Designing a minibinder against a Helicobacter periplasmic protein

The target was a periplasmic protein from Helicobacter, and the sequence used may represent just one domain of it.

Target sequence: MKKIVFVFLVLVSGVFGESRFYDGDSTFKSGNMYFHDDGEMNYRNGDTLFLDNGDRIEKRGDSYYNSNGESTTKRGNTYFHDNGGMSWDLGGGNMIHSDEESQRRMEDLRDFEW

Starting binder, a helical minibinder of 81 residues: SRVEEILDKMIEAVTNPVVKESLENIRDYYMEKLAANSDPRERARIILELVPNVGVLIIASGEASPEVMQLIGELYAQAFN

The two are predicted to dock like this:
Amino acid sequence: MKKIVFVFLVLVSGVFGESRFYDGDSTFKSGNMYFHDDGEMNYRNGDTLFLDNGDRIEKRGDSYYNSNGESTTKRGNTYFHDNGGMSWDLGGGNMIHSDEESQRRMEDLRDFEW
Amino acid sequence: SRVEEILDKMIEAVTNPVVKESLENIRDYYMEKLAANSDPRERARIILELVPNVGVLIIASGEASPEVMQLIGELYAQAFN
């Protein structure tokens, strides 16, 4: 790639991508790809999210079904995880999680909430 | 029910509208679960699941007042009724 073309692509990349800082995570979204500051890279096709670890999550209405057997139901600002834990979005850019497992489960779902 | 009454009092006692919304979501979810179960042991298990979730929300949101903490204790006691 010639330097002039590369510089031009860098300068216009902000038009073709978005970034977000949320719940301690910096994410860059370009098209259907999600690049996280922890190195995770996920692909979303509509209601299906393909995780970097090989799992997939199906969004069906207000519920999310992971291929690893986990599920979560969202009601308003509250997420009910099938392990009995919860997560809440109280605003201000951070979530509250009832335990570490609830936090991990929300990290899997985060690219649906863009 | 007594669980619903306690949760309603808690919703009234917290100050942050977003925390009120979270408690309303919790109330509605658990009242559905309790309505679907008549077995006293299962109802106790459901209440004992509810209590830690409410506790974390209240403490982490900064809503832990003496009134709210007493309501959490009353909620815990419902698992033994």

The site lay on the target's strands and adjoining loops. The strands supplied R75, T78, F80, G84, G85, M86 and W88, and the loops supplied G76, N77, D89, L90, I96, H97 and S98. The binder faced this mixed polar and hydrophobic surface with its second and third helices.

Nothing was assayed; all structures and effects on binding were predicted by a model. Each candidate was made from the best design so far and compared with it.

1. The first candidate combined E to Y at position 49 with N to D at position 53, both in helix 3. E49 had rested against target G84, while N53 had hydrogen-bonded to the G84 backbone and S98 and touched M86 and W88. Incorporating the pair was predicted to reduce affinity, and it was dropped. The complex could not be modelled reliably. Aspartate lacks the hydrogen-bond donor of asparagine, and tyrosine adds bulk, so either could have been responsible.

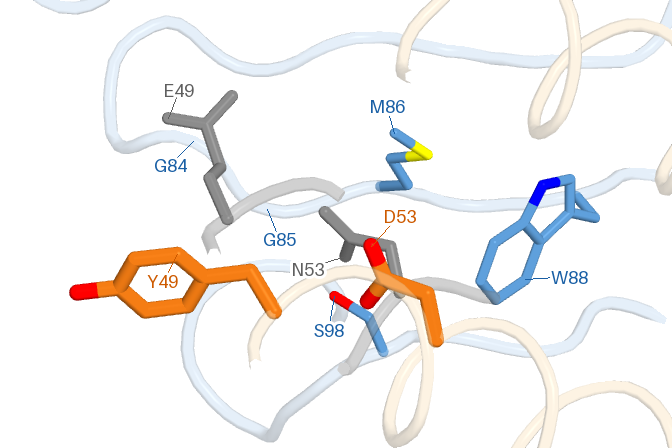
E to Y at position 49 and N to D at position 53 near target G84, M86, W88 and S98, with old side chains gray, new ones orange and target residues blue. The close-ups each come from a single predicted structure, whose polar contacts are dashed; the text follows the consensus of the predictions, so the two can differ.

2. Next came N to F at position 25, in helix 2. N25 had hydrogen-bonded to the target's R75 backbone, N77 and T78. Introducing phenylalanine lowered the predicted affinity, so N25 stayed. No dependable binding arrangement emerged, plausibly because a nonpolar ring cannot replace the amide's hydrogen bonds.

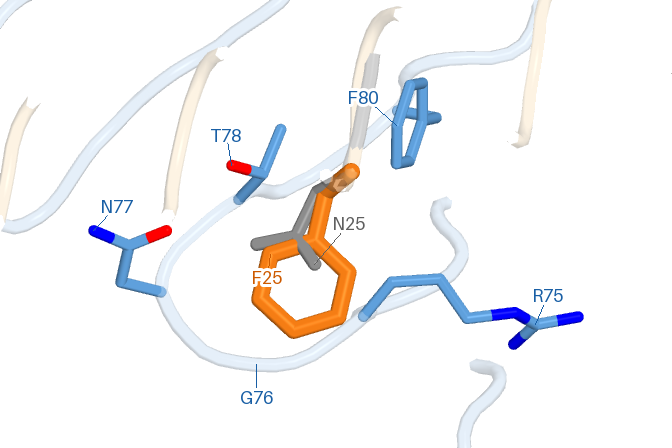
N to F at position 25, with target R75, N77, T78 and F80.

3. This candidate carried E to T at position 49, where glutamate had lain against target G84. So edited, the binder was expected to bind more strongly, and it became the best design so far. T49 kept that contact, and binder N53 gained a hydrogen bond to the target's M86 backbone. A short, uncharged side chain may have let helix 3 settle better against the strand.

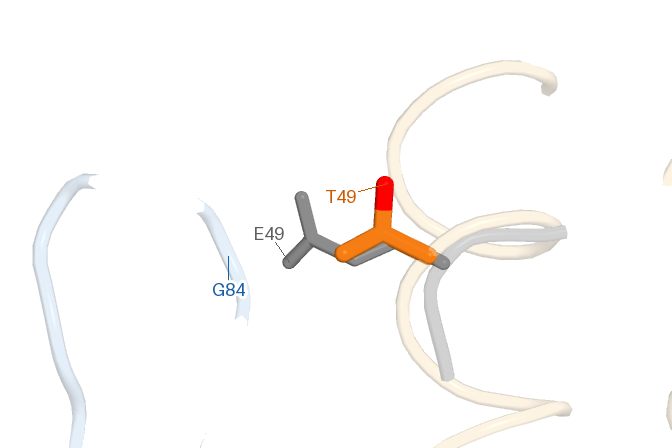
E to T at position 49, with target G84.

4. Further along helix 3, A to Q at position 60 replaced an alanine that had touched target I96. Incorporating glutamine was predicted to reduce affinity, and alanine was retained. Q60 still met I96, but binder N25 and Y29 lost side-chain packing with target R75, and binder I26 with target F80. The longer side chain may have shifted the whole binder.

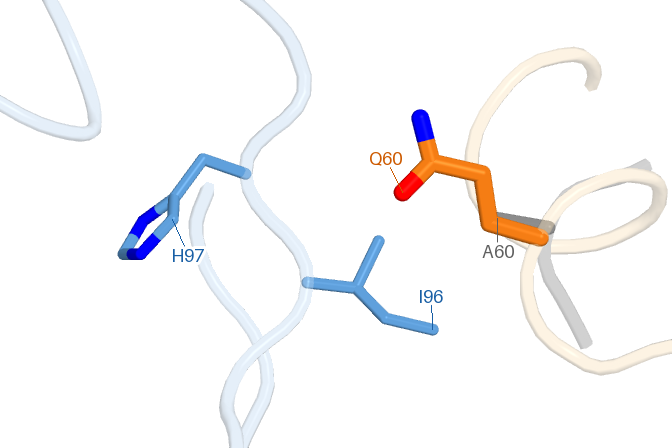
A to Q at position 60, with target I96 and H97.

5. The substitution M to L at position 69 lay in helix 4, where methionine had made no consistent contact with the target. Introducing leucine raised the predicted affinity, and it was carried forward alongside T49. L69 also stayed off the interface, so the contacts did not explain the gain. An effect on the binder's own packing was one possibility.

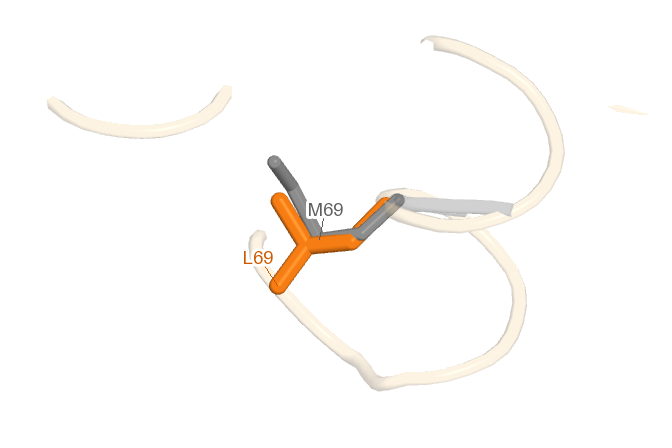
M to L at position 69, with no target residue near enough to draw.

6. Here E to Q at position 21, in helix 2, accompanied V to L at position 56, in helix 3. E21 had hydrogen-bonded to the backbone of target N77, and V56 had touched S98. With both substitutions, the binder was expected to bind less strongly, and neither was kept. Both new residues reached the same partners, but the hydrogen bond disappeared, as did contact between binder N53 and target G85. Either the lost carboxylate or the larger leucine could have mattered.

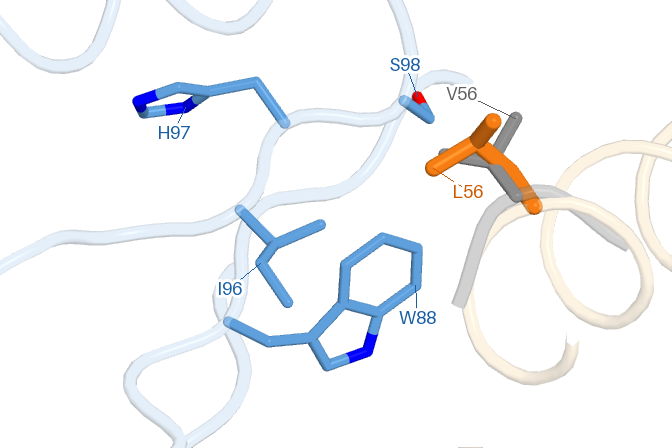
V to L at position 56, with target W88, I96, H97 and S98.

7. In helix 3, L to F at position 57 changed a leucine nestled against target W88 and L90. Incorporating phenylalanine was predicted to reduce affinity sharply, so L57 stayed. F57 kept both partners and added I96, but binder N53 lost its hydrogen bond to the M86 backbone and its contacts with G85 and W88. The ring probably propped helix 3 away from the strand, showing how an added contact can come at a neighbor's expense.

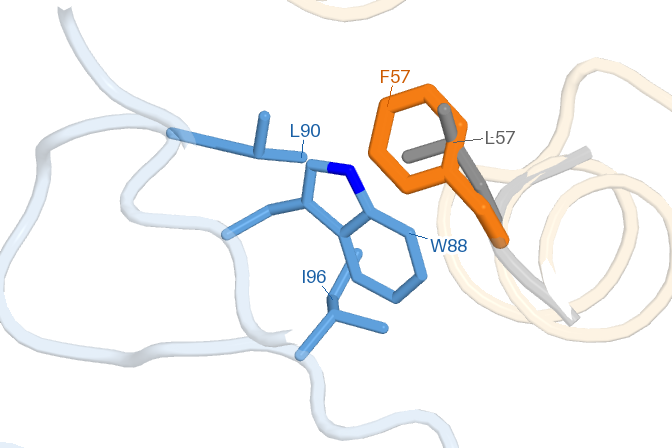
L to F at position 57, with target W88, L90 and I96.

8. The next substitution was Y to Q at position 29, in helix 2, where tyrosine had leaned against target T73 and F80. Introducing glutamine lowered the computed affinity, and it was discarded. Q29 still touched F80 and hydrogen-bonded to R75, which binder D28 now also reached. However, the T73 contact went, binder Y30 left F80, and binder N53 left G85. The new hydrogen bond apparently did not repay the loss of aromatic packing.

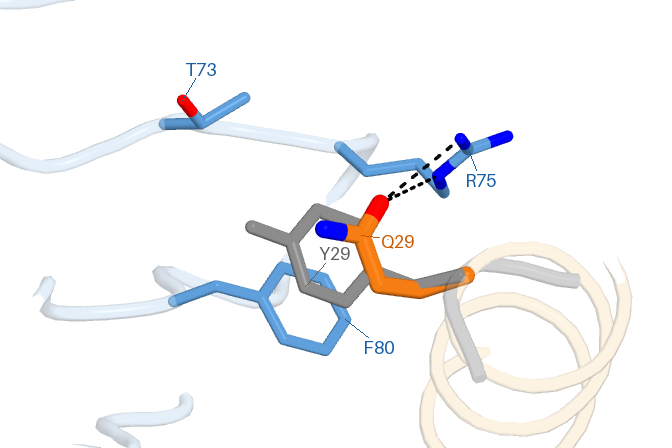
Y to Q at position 29, with target T73, R75 and F80.

9. This candidate made the single substitution E to H at position 21, the glutamate bonded to the backbone of target N77. With histidine there, the binder was expected to bind much less strongly, so E21 remained. H21 touched N77 without that bond, and the backbone of binder V18 lost its own hydrogen bond to N77. Histidine seemed to fit this loop less well than a flexible carboxylate.

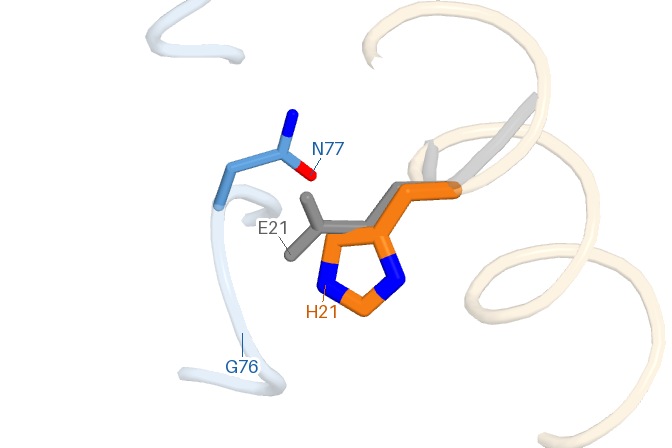
E to H at position 21, with target G76 and N77.

10. E to G at position 21 was then paired with A to R at position 60. The old residues had engaged target N77 and I96, respectively. Incorporating both was predicted to reduce affinity greatly, and they were set aside. R60 still touched I96, but G21 made no lasting contact. Binder V18 lost its bond to N77, and binder I26 and Y30 withdrew from F80. Glycine may have loosened the helix, or arginine may have crowded the interface.

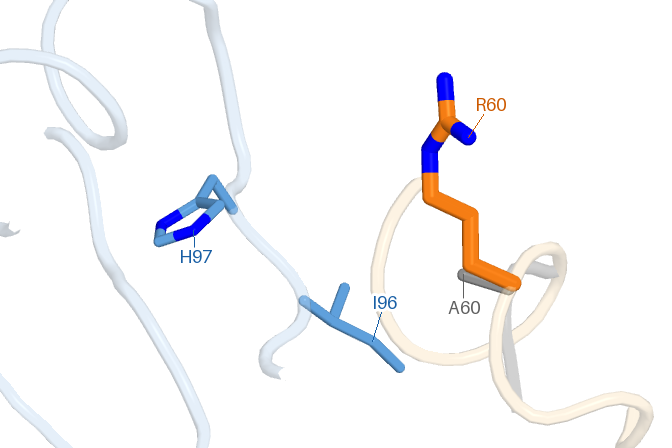
A to R at position 60, with target I96 and H97.

11. Two substitutions in helix 2 followed, V to F at position 18 and I to F at position 26. V18 had touched target L90 and bonded to N77 through its backbone, while I26 had sat against F80, M86 and W88. Introducing the pair lowered the predicted affinity steeply, and neither was adopted. The model found no convincing placement for the binder. One or both rings may have overfilled the available space.

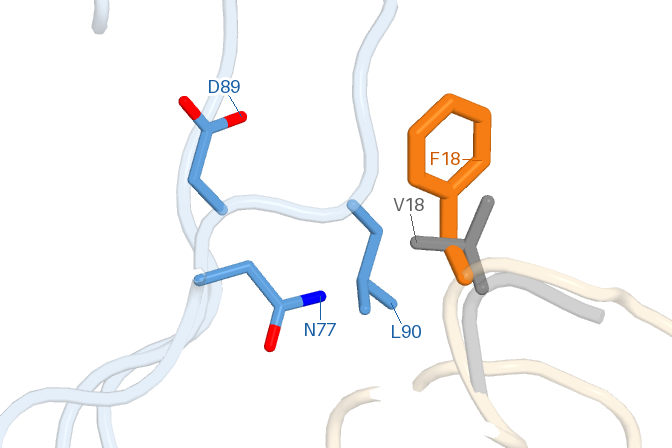
V to F at position 18, with target N77, D89 and L90.

12. The substitution N to M at position 25 revisited the asparagine bonded to target R75, N77 and T78. So edited, the binder was expected to bind far less strongly, and N25 was retained. M25 touched R75, T78 and F80 but formed no hydrogen bonds. Binder I26 and Y30 also lost F80, and binder N53 lost G85. Together with candidate 2, this suggested that hydrophobic contact could not replace the amide.

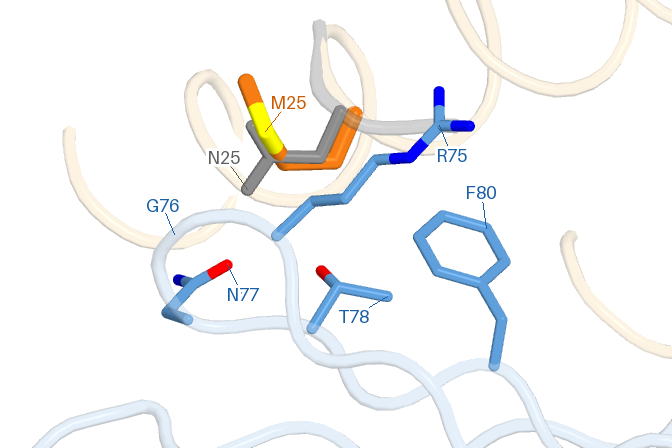
N to M at position 25, with target R75, N77, T78 and F80.

13. L to Y at position 57 altered the leucine beside target W88 and L90. Incorporating tyrosine was predicted to reduce affinity severely, so leucine stayed. No trustworthy model of the complex resulted. As with phenylalanine, an aromatic ring was probably too bulky here.

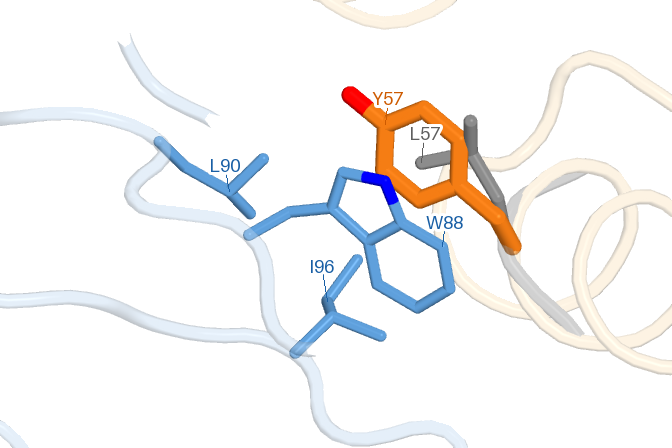
L to Y at position 57, with target W88, L90 and I96.

14. This candidate joined I to M at position 26 with Y to F at position 30, a turn apart in helix 2. Both old residues had touched target F80 and M86, and I26 had also reached W88. Introducing the pair raised the predicted affinity, and both joined T49 and L69 in the best design so far. The new residues kept the same partners, although binder N53 lost contact with G85. Flexible methionine may have fitted the hydrophobic patch better, or removing tyrosine's hydroxyl may have eased burial; neither was tested alone.

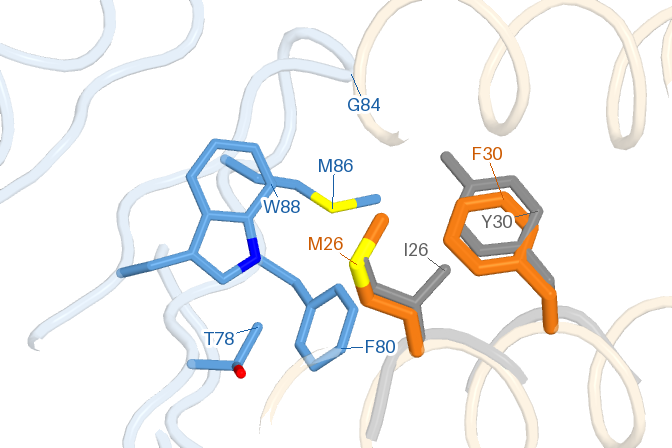
I to M at position 26 and Y to F at position 30, with target F80, M86 and W88.

15. Next was E to S at position 21. In the best design so far, E21 touched target N77 but no longer hydrogen-bonded to it. With serine, the binder was expected to bind less strongly, and E21 stayed. S21 only grazed N77, suggesting that glutamate's reach was useful even without the bond.

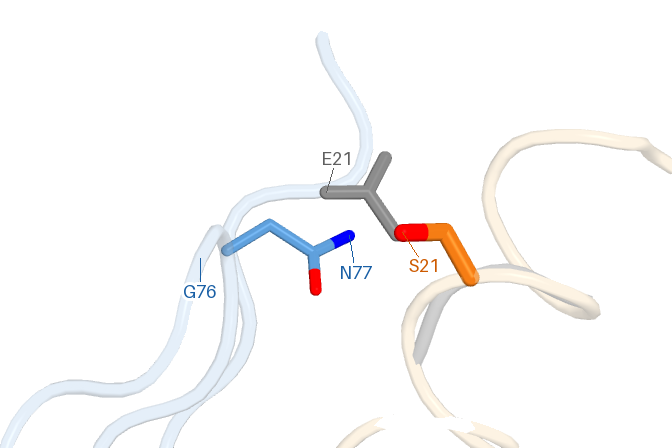
E to S at position 21, with target G76 and N77.

16. In helix 2, V to E at position 18 came with S to A at position 22. Both the V18 backbone and S22 had hydrogen-bonded to target N77, and V18 had touched L90. Incorporating the pair was predicted to leave affinity about the same, and it was not carried forward. E18 kept valine's contacts and added a bond to N77, while A22 gave up serine's bond and touched W88. Binder E21 regained its bond to the N77 backbone. Gains and losses may have cancelled.

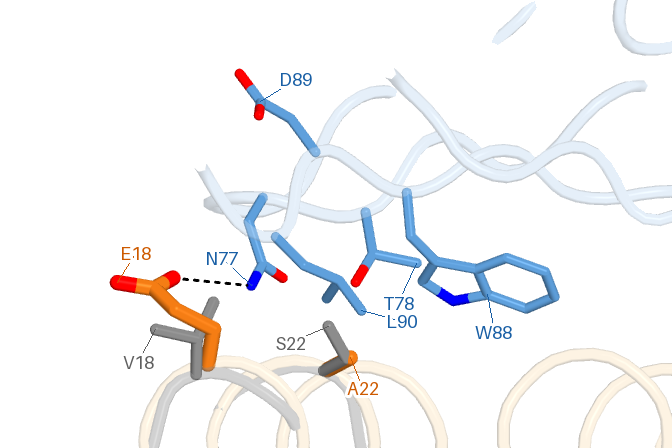
V to E at position 18 and S to A at position 22, with target N77, W88 and L90.

17. V to F at position 18 was combined with L to T at position 57. Both old residues had touched target L90, with V18 also engaging N77 and L57 also meeting W88. Introducing these substitutions lowered the predicted affinity markedly, and both were dropped. F18 added contact with G91, while T57 hydrogen-bonded to W88 but lost leucine's packing. Binder E21 bonded to the N77 backbone and binder V56 reached W88, yet N53 lost its bond to the M86 backbone. Lost hydrophobic cover at 57 or excess bulk at 18 could have been the cause.

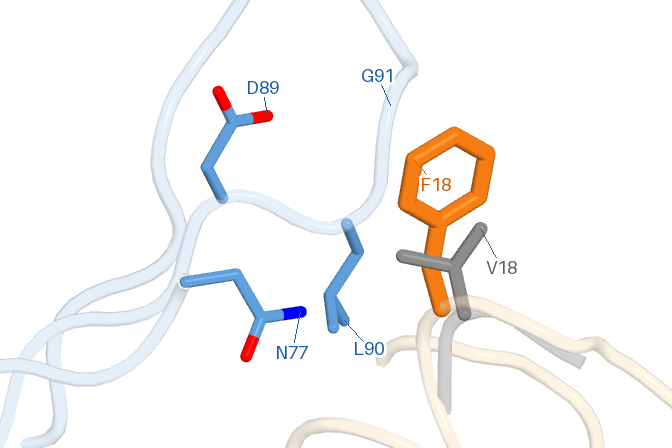
V to F at position 18, with target N77, L90 and G91.

The best design overall was candidate 14, carrying I to M at position 26, Y to F at position 30, E to T at position 49 and M to L at position 69. It was predicted to bind far more strongly than the starting binder, and its interface was modelled with confidence.

Final sequence: SRVEEILDKMIEAVTNPVVKESLENMRDYFMEKLAANSDPRERARIILTLVPNVGVLIIASGEASPEVLQLIGELYAQAFN

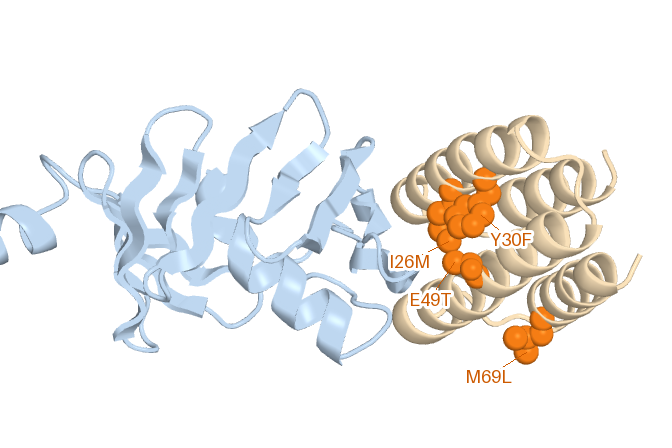
The whole final complex, with the target pale blue, the binder pale orange and side chains that differ from the start as orange spheres.

The predictions favored polar anchors around a closely fitted hydrophobic center. Binder N25 supplied an amide for target R75, N77 and T78, and binder N53 supplied another for the G84 and M86 backbones and S98. Glutamate was preferred at binder position 21, joining S22 and the V18 backbone around target N77. Binder E32 formed a salt bridge with R75, though it was never varied.

In the center, the predictions favored M26 and F30 together against the target's F80, M86 and W88 patch, aromatic Y29 beside F80, and leucine at 57 against W88 and L90. Small side chains suited position 49, facing G84, and position 60, facing I96, while leucine at 69 helped from outside the interface. They argued against nonpolar replacements at 25, aromatic rings at 57, long polar side chains at 60 and giving up the glutamate at 21.